A glutamate on a strand of the target, a CYTH domain-containing protein from the Parcubacteria group, lay where two binding loops of a nanobody met. No experiments were performed: all structures and binding effects described here were computational predictions.

Target sequence: MKQEVEVQVIIKNPAEVERKLRKVGKFVETRKQIDKYFVLPQRDFFKKEPPVEYLRIRFEKGKNHLNYSFLHFGKNGWLRVTDEYETIIDKPEIVEEIFKKIGMVPKVTVIKIRRYFNCGNFETTLDQVNKLGNFMEIEAKRSFGSTTKTRKACLDFLRNLDIEYEMRLQMGYPRMLYRKLKKI

Starting nanobody: QVQLQESGGGLVQPGGSLRLSCAASGFTFNNSAMSWVRQAPEKGLEWVSTIGSIGDDTYYKDSVKGRFTVSRDNAKNTLYLQMNSLKPEDAAQYYCARARSFDPPSGEVEIDLRGQGTQVTVSS

Predicted structure:
Amino acid sequence: MKQEVEVQVIIKNPAEVERKLRKVGKFVETRKQIDKYFVLPQRDFFKKEPPVEYLRIRFEKGKNHLNYSFLHFGKNGWLRVTDEYETIIDKPEIVEEIFKKIGMVPKVTVIKIRRYFNCGNFETTLDQVNKLGNFMEIEAKRSFGSTTKTRKACLDFLRNLDIEYEMRLQMGYPRMLYRKLKKI
Amino acid sequence: QVQLQESGGGLVQPGGSLRLSCAASGFTFNNSAMSWVRQAPEKGLEWVSTIGSIGDDTYYKDSVKGRFTVSRDNAKNTLYLQMNSLKPEDAAQYYCARARSFDPPSGEVEIDLRGQGTQVTVSS
């Protein structure tokens, strides 16, 4: 189990944001990720608002993963930290077949192009997410003393970039995409 | 020509209701988070409410939670604020605003476009 502290925002101008990120960090790589989300037949994670758990199979060349996440929200509704249980898998299509055979229910597939930047104490990604738009994630690579202080460091990094952004209290690509598709 | 035009202000008694509207033109409305801010005489601008660009996430100053409801109609390029249970402290010029950046934990909003405003007066 690994704990992550991160900040995610909607961005309007990814080219400008990348230009600013290159001034404070270094581009690492671009990856395509296809995340297929599943729920238990008797426990639909997406019925809880906001969802507090996710189960996904990530199809990503050379780095396929199975991931379970549990989200911890503060009293003000802000995501404090995520507990992640993740392992590399060789044949994600076989895991998907097993899930379907035992009755797991597919919910949503999130497809994105993710560009990674190393910004010292922060890993920053620019995401182009199919049907959702463009996003930036700022993940702390170390603790700044507490989860609260670590999150503040991420927010300070964001503020110093001086970019247009929209922060949401309730983030998560699978949540956002699922809600968008049901509103049609 | 980029514009925001508020309407719907007026005089009400304490406990009354008003619905403000804001018509947006000249920019892609559904790509922007939108806010209501207000200014009472001899006071600075005060953030009231923000609604995200998608429209399913809403945020309110604590003193208006449960009384005010922000909404948007992206097909009509219109922002709304339903104000119920109005108090004398709510009297102000209300402005529709486009957010350049918004930070929900603090309620801080950086505005890059604002309308002329509409007056809300609450008197006994």

Residues are numbered sequentially along each chain, not by an antibody scheme. The glutamate, target Glu166, touched Ala33 in binder loop CDR1 and hydrogen-bonded with Ser53 in CDR2. In CDR3, binder Arg100 paired its backbone with that of target Tyr165. This design was the first lead, and each variant was built on the lead of its time.

## Variant 1: Ser32 and Gly55

Introduced into the binder, p.Ser32Tyr and p.Gly55Leu compromised predicted affinity, and neither was kept. In CDR1, Tyr32 rested against target Lys12 where serine had made a hydrogen bond. In CDR2, Leu55 reached target Met176, Arg179 and Lys180, whereas glycine had no stable partner. Binder Asp56, however, lost its salt bridges to target Arg168 and Arg179. The polar losses may have outweighed the added packing.

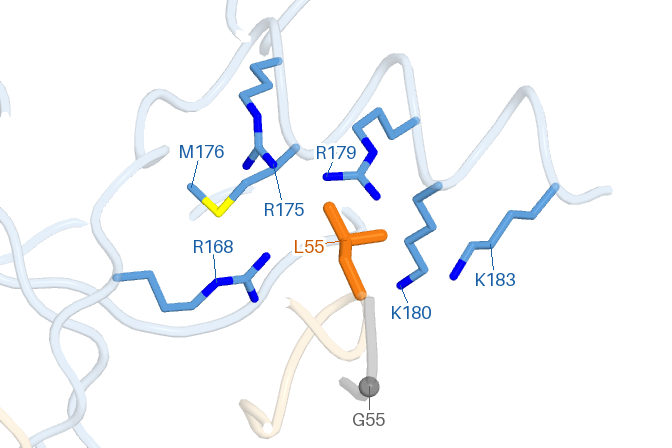
The p.Gly55Leu site near target Met176, Arg179 and Lys180, with the old binder overlaid on the new pose (old side chain gray, new orange, target blue). In every panel, a dashed line is a polar contact in that particular model; the text follows the consensus of the predictions, so the two can differ.

## Variant 2: Ala33 and Ser101

All told, the variant with p.Ala33Gly and p.Ser101Gly was predicted to bind far more weakly and was discarded. Binder Ala33 and Ser101 had lain against target Glu166 and Tyr165, respectively. No reliable binding mode emerged, perhaps because glycine removed that packing and loosened both loops.

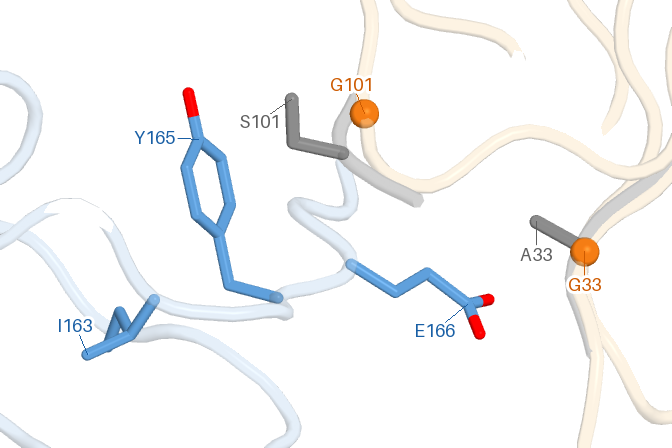
Mutations p.Ala33Gly and p.Ser101Gly, overlaid on the earlier pose beside target Ile163, Tyr165 and Glu166.

## Variant 3: Asn31 and Ser53

With p.Asn31Gly and p.Ser53Thr, the modelled complex seemed far more loosely bound, so the starting design stayed. Binder Asn31 had only grazed target Lys12, while Ser53 had hydrogen-bonded to target Glu166. Threonine retains a hydroxyl but adds a branch. The binder could not be placed with confidence, leaving the cause unclear.

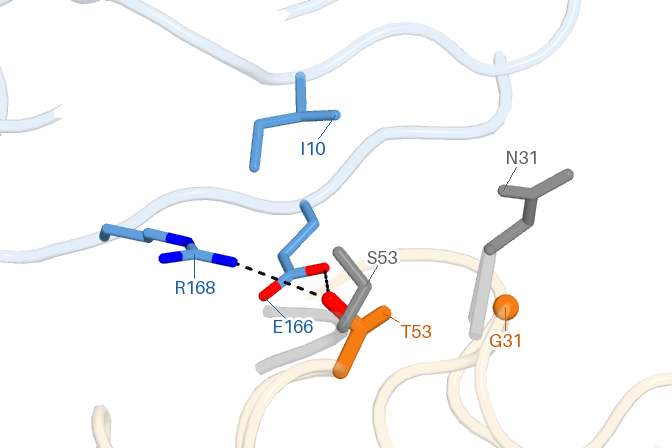
Mutations p.Ser53Thr and p.Asn31Gly with target Ile10, Glu166 and Arg168.

## Variant 4: Gly52, Ser101 and Pro105

Together, p.Gly52Met, p.Ser101Thr and p.Pro105Ala improved predicted affinity, and this variant became the current lead. Binder Met52 packed against target Glu166, which glycine had scarcely reached. In CDR3, Thr101 stayed against target Tyr165, and Ala105 traded proline's contact with target Trp78 for light touches on target Asn76 and Leu169. Binder Phe102 gained backbone pairing with target Tyr165, suggesting a better fit along the strand, although no single mutation could be credited.

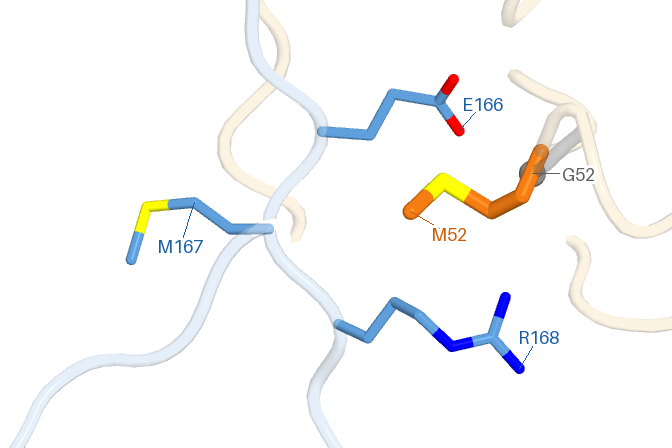
Mutation p.Gly52Met beside target Glu166, Met167 and Arg168.

## Variant 5: Ser53 and Tyr59

The variant carrying p.Ser53Tyr and p.Tyr59Glu was expected to bind far more weakly and was dropped. Its placement was uncertain. An aromatic ring may not have fitted where binder Ser53 met target Glu166, and a charged glutamate was probably a poor substitute for binder Tyr59 against target Leu169.

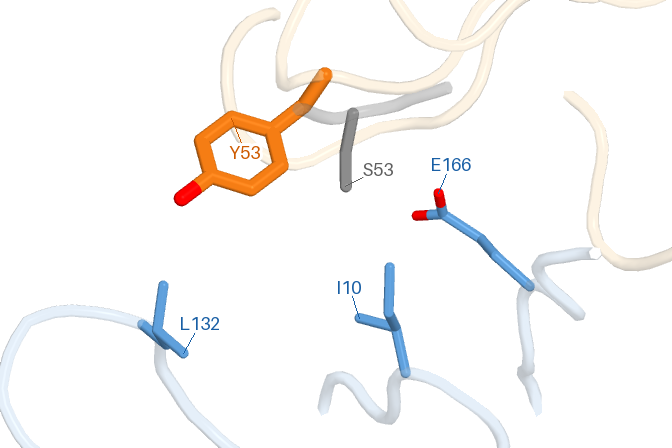
Mutation p.Ser53Tyr, overlaid on the earlier pose near target Ile10, Leu132 and Glu166.

## Variant 6: Ser53 and Pro104

With p.Ser53Arg and p.Pro104Arg, the computed complex appeared much looser, and the current lead stood. No dependable structure resulted. Long, charged arginines plausibly disrupted both the hydrogen bonding of binder Ser53 to target Glu166 and the nonpolar fit of binder Pro104 against target Met167 and Leu169.

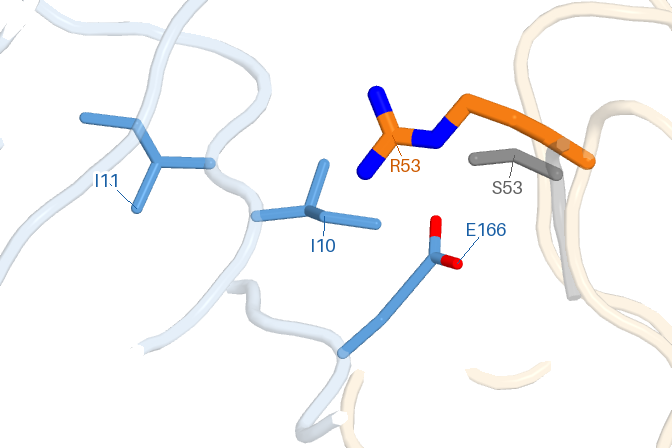
Mutation p.Ser53Arg, overlaid on the earlier pose near target Ile10, Ile11 and Glu166.

## Variant 7: Asn31 and Gly55

Introducing p.Asn31Lys and p.Gly55Leu raised predicted affinity, and both were carried forward. Binder Lys31, like asparagine, merely brushed target Lys12. Binder Leu55 again added packing against target Met176, Arg179 and Lys180, whose long side chains offer nonpolar surface. The contrast with variant 1 suggested that p.Ser32Tyr had been the liability there, though the backgrounds also differed.

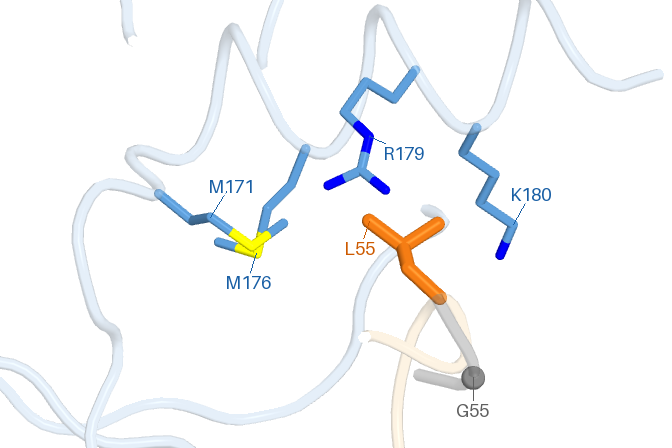
Mutation p.Gly55Leu among target Met171, Met176, Arg179 and Lys180.

## Variant 8: Met52 and Ala105

Overall, the variant with p.Met52Arg and p.Ala105Arg was predicted to bind about as well as the current lead, which was retained. Binder Arg52 replaced packing on target Glu166 with a salt bridge and hydrogen-bonded to the backbone of target Met167. Binder Arg105 lay on target Trp78, as alanine by now did, but approached target Arg151. That repulsion may have offset the gains.

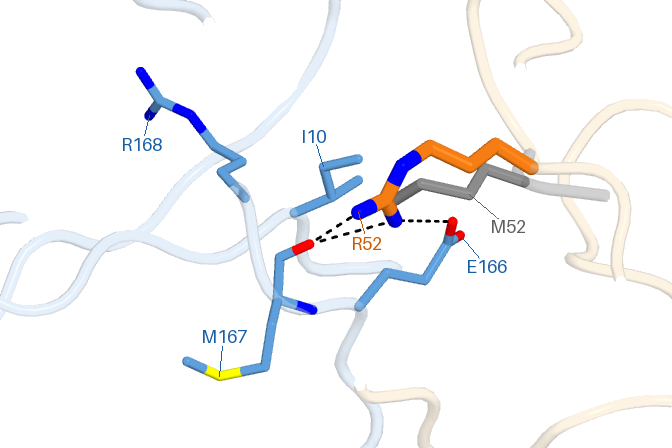
Mutation p.Met52Arg with target Ile10, Glu166, Met167 and Arg168.

## Variant 9: Asp57 and Thr101

With p.Asp57Trp and p.Thr101Phe, the modelled complex seemed far less tightly bound, and both were rejected. Binder Trp57 lay against target Arg168, giving up aspartate's salt bridge to target Arg179. Binder Phe101 met target Leu155 and Arg159 instead of Tyr165. The nanobody shifted, possibly to accommodate the rings, and its Ser32, Ile54 and Leu55 lost contacts.

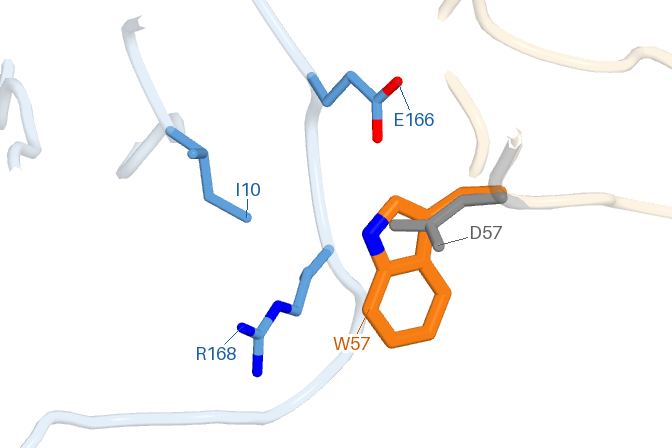
Mutation p.Asp57Trp near target Ile10, Glu166 and Arg168, with the old binder overlaid on the new pose.

## Variant 10: Met52, Ser53 and Thr101

Combining p.Met52Gly, p.Ser53Thr and p.Thr101Ser lowered predicted affinity, so none was adopted. Binder Thr53 preserved hydrogen bonding to target Glu166, showing that threonine could fit in this setting, and binder Ser101 still touched target Tyr165. The loss of methionine's packing on target Glu166 was one plausible cost.

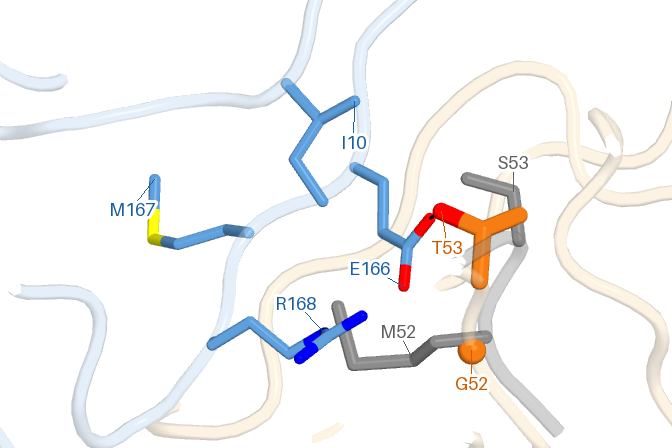
Mutations p.Ser53Thr and p.Met52Gly beside target Ile10, Glu166, Met167 and Arg168.

## Variant 11: Lys31, Tyr59 and Thr101

The variant bearing p.Lys31Thr, p.Tyr59Lys and p.Thr101Asp was computed to bind much more weakly and was set aside. Binder Thr31 engaged target Lys12 more closely, and binder Lys59 remained on target Leu169. Binder Asp101 left target Tyr165 for salt bridges with target Arg151 and Arg159. These attractions may have driven the accompanying shift in pose, in which binder Arg100 lost its hydrogen bond to the backbone of target Asp162.

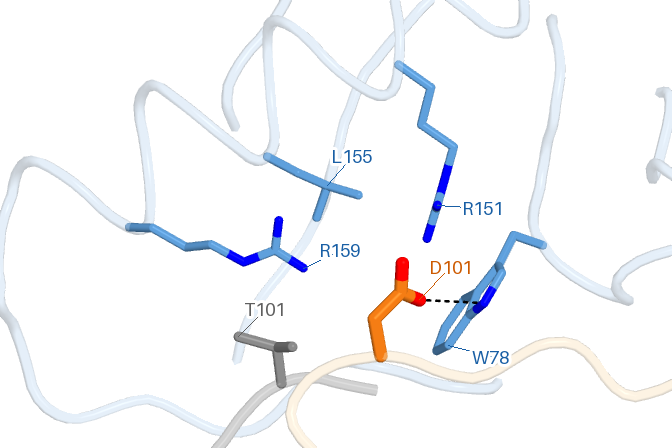
Mutation p.Thr101Asp near target Trp78, Arg151 and Arg159, with the old binder overlaid on the new pose.

## Variant 12: Ser53 and Ile54

With p.Ser53Gly and p.Ile54Met, the predicted complex was far looser, leaving the current lead in place. No trustworthy pose was found. Glycine removed the hydroxyl facing target Glu166, and flexible methionine may have fitted target Ile10 and Phe135 less well than isoleucine had.

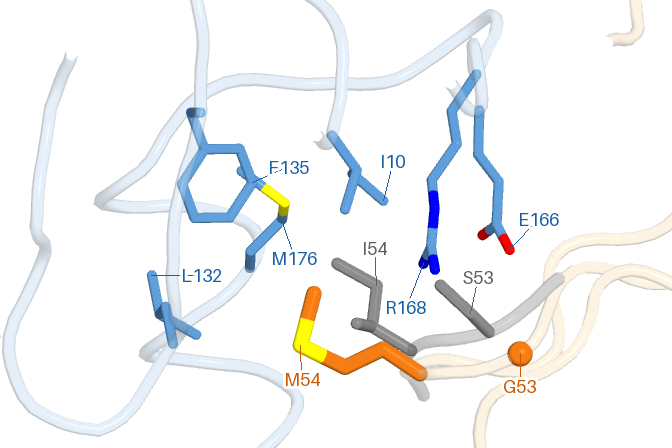
Mutations p.Ile54Met and p.Ser53Gly with target Ile10, Phe135 and Glu166.

## Variant 13: Met52, Thr101 and Val109

Placed in the binder, p.Met52Gly, p.Thr101Ser and p.Val109Ile sharply reduced predicted affinity and were not kept. Binder Ser101 still met target Tyr165, but Gly52 hardly reached target Glu166, and binder Ser32, Asp103 and Ala105 lost contacts. Neither residue at binder position 109 steadily touched the target, so the contacts did not fully explain so large a fall.

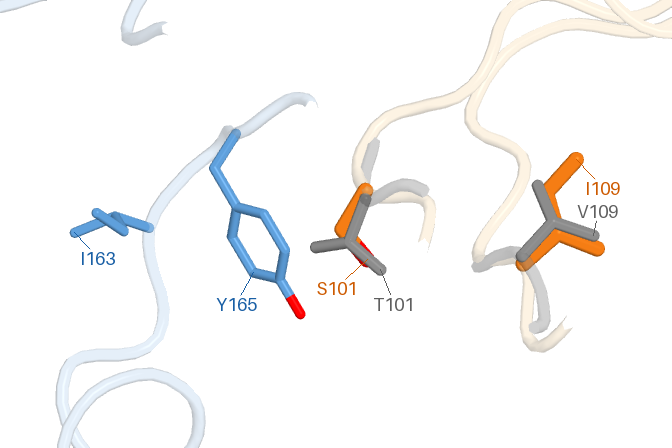
Mutations p.Thr101Ser and p.Val109Ile with target Ile163 and Tyr165.

## Variant 14: Ser53 and Glu108

All told, the variant with p.Ser53Asn and p.Glu108Tyr was expected to bind far more weakly and went no further. Its binding mode was unresolved. Because binder Glu108 had lacked a stable partner, disturbed hydrogen bonding between binder position 53 and target Glu166 seemed the likelier cause.

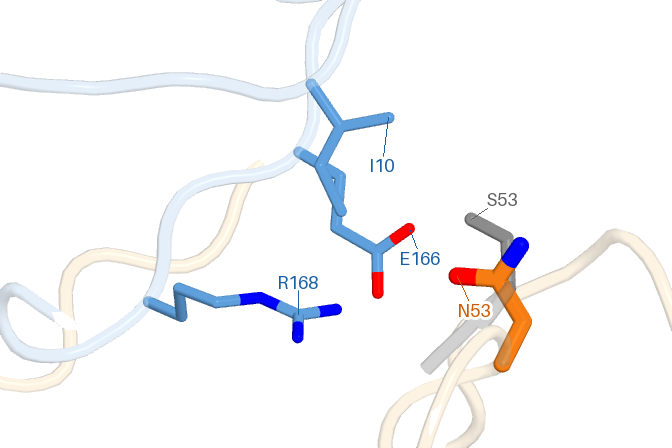
Mutation p.Ser53Asn near target Ile10, Glu166 and Arg168.

## Variant 15: Arg98 and Asp103

With p.Arg98Asp and p.Asp103Trp, the modelled complex seemed much more loosely bound, and the current lead was unchanged. Locally, both CDR3 mutations looked favorable: Asp98 turned repulsion from target Lys12 into a salt bridge, and Trp103 extended a contact with target Met167 to target Leu155, Leu158, Arg159 and Tyr165. Yet binder Ser32 and Arg100 lost hydrogen bonds to target Lys12 and Asp162, respectively, which may have mattered more.

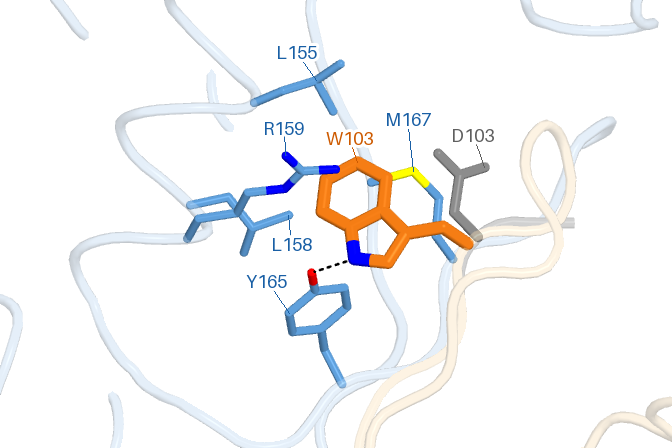
Mutation p.Asp103Trp among target Leu155, Leu158, Arg159, Tyr165 and Met167.

## Variant 16: Met52, Thr101 and Ala105

Together, p.Met52Gly, p.Thr101Ser and p.Ala105Phe severely compromised predicted affinity and were discarded. Binder Phe105 spread beyond target Trp78 onto target Arg151, Met167 and Leu169, while binder Ser101 added hydrogen bonds to the target backbone. These gains apparently could not repay the lost packing of binder Met52 and the polar contacts lost by binder Ser32 and Asp57.

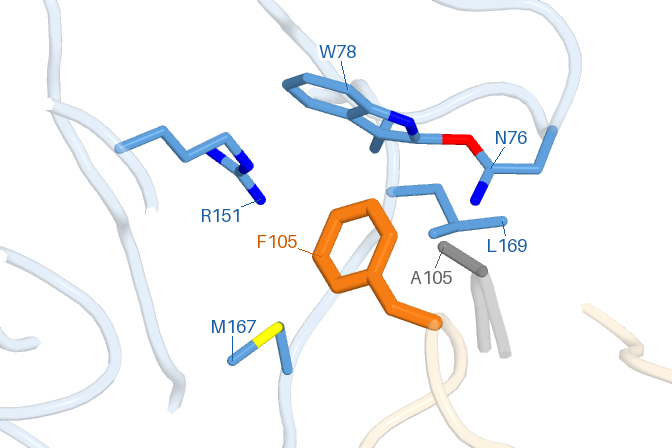
Mutation p.Ala105Phe with target Trp78, Arg151, Met167 and Leu169.

## Variant 17: Asp57 and Arg100

The variant with p.Asp57Met and p.Arg100Lys was predicted to bind more strongly and became the current lead. Binder Met57 gave up the salt bridge to target Arg179 but offered target Met171 a nonpolar partner. Binder Lys100 kept the salt bridge to target Asp162 and the backbone pairing with target Tyr165. It lost a hydrogen bond but no longer crowded target Lys20. Better packing, reduced repulsion or both could have explained the gain.

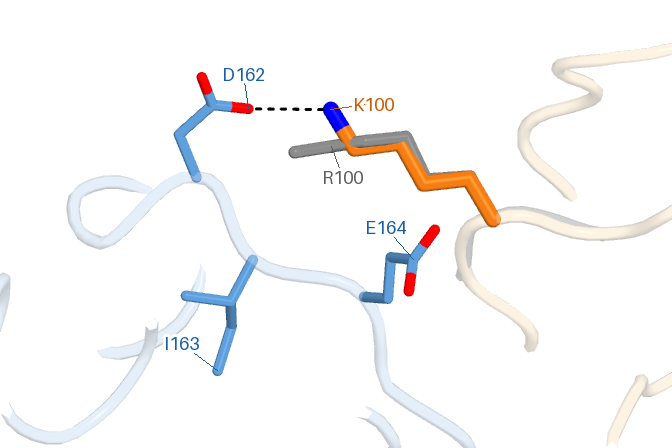
Mutation p.Arg100Lys beside target Asp162, Ile163 and Glu164.

## The resulting design

Variant 17 was the best overall, with predicted binding far better than at the start. It carried p.Asn31Lys, p.Gly52Met, p.Gly55Leu, p.Asp57Met, p.Arg100Lys, p.Ser101Thr and p.Pro105Ala.

Final nanobody: QVQLQESGGGLVQPGGSLRLSCAASGFTFNKSAMSWVRQAPEKGLEWVSTIMSILDMTYYKDSVKGRFTVSRDNAKNTLYLQMNSLKPEDAAQYYCARAKTFDPASGEVEIDLRGQGTQVTVSS

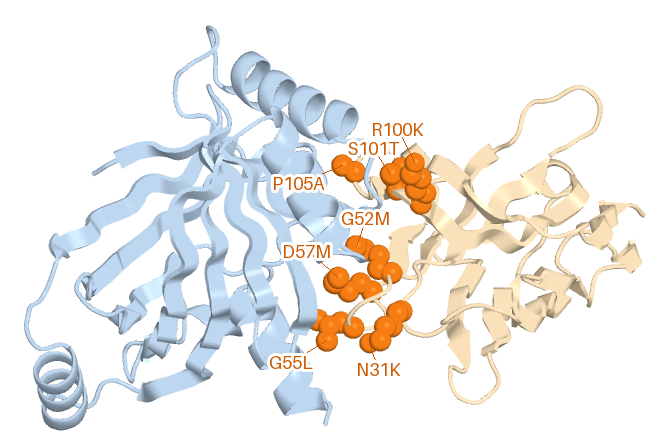
The whole final complex, with the target pale blue, the binder pale orange and side chains that differ from the start as orange spheres.

The predictions favored a binder anchored along target Tyr165, Glu166 and Met167, through the backbones of binder Lys100 and Phe102 and the small hydroxyl side chain of binder Ser53. Around that anchor, they favored nonpolar CDR2 side chains: Met52 on target Glu166, Ile54 on target Ile10 and Phe135, Leu55 on target Met176, and Met57 on target Met171. The best design also kept Ser32 bonded to target Lys12, a positive residue at 100 facing target Asp162, and a small, neutral Thr101 on target Tyr165.

The predictions disfavored every variant that replaced binder Ser53, reverted positions 52 and 101 together, or put a bulky or charged residue at 101. Large aromatics introduced into CDR3 also fared poorly, even when they added contacts. Because mutations always came in groups, these preferences remained inferences, but new contacts generally paid off only when the existing fit along the strand was preserved.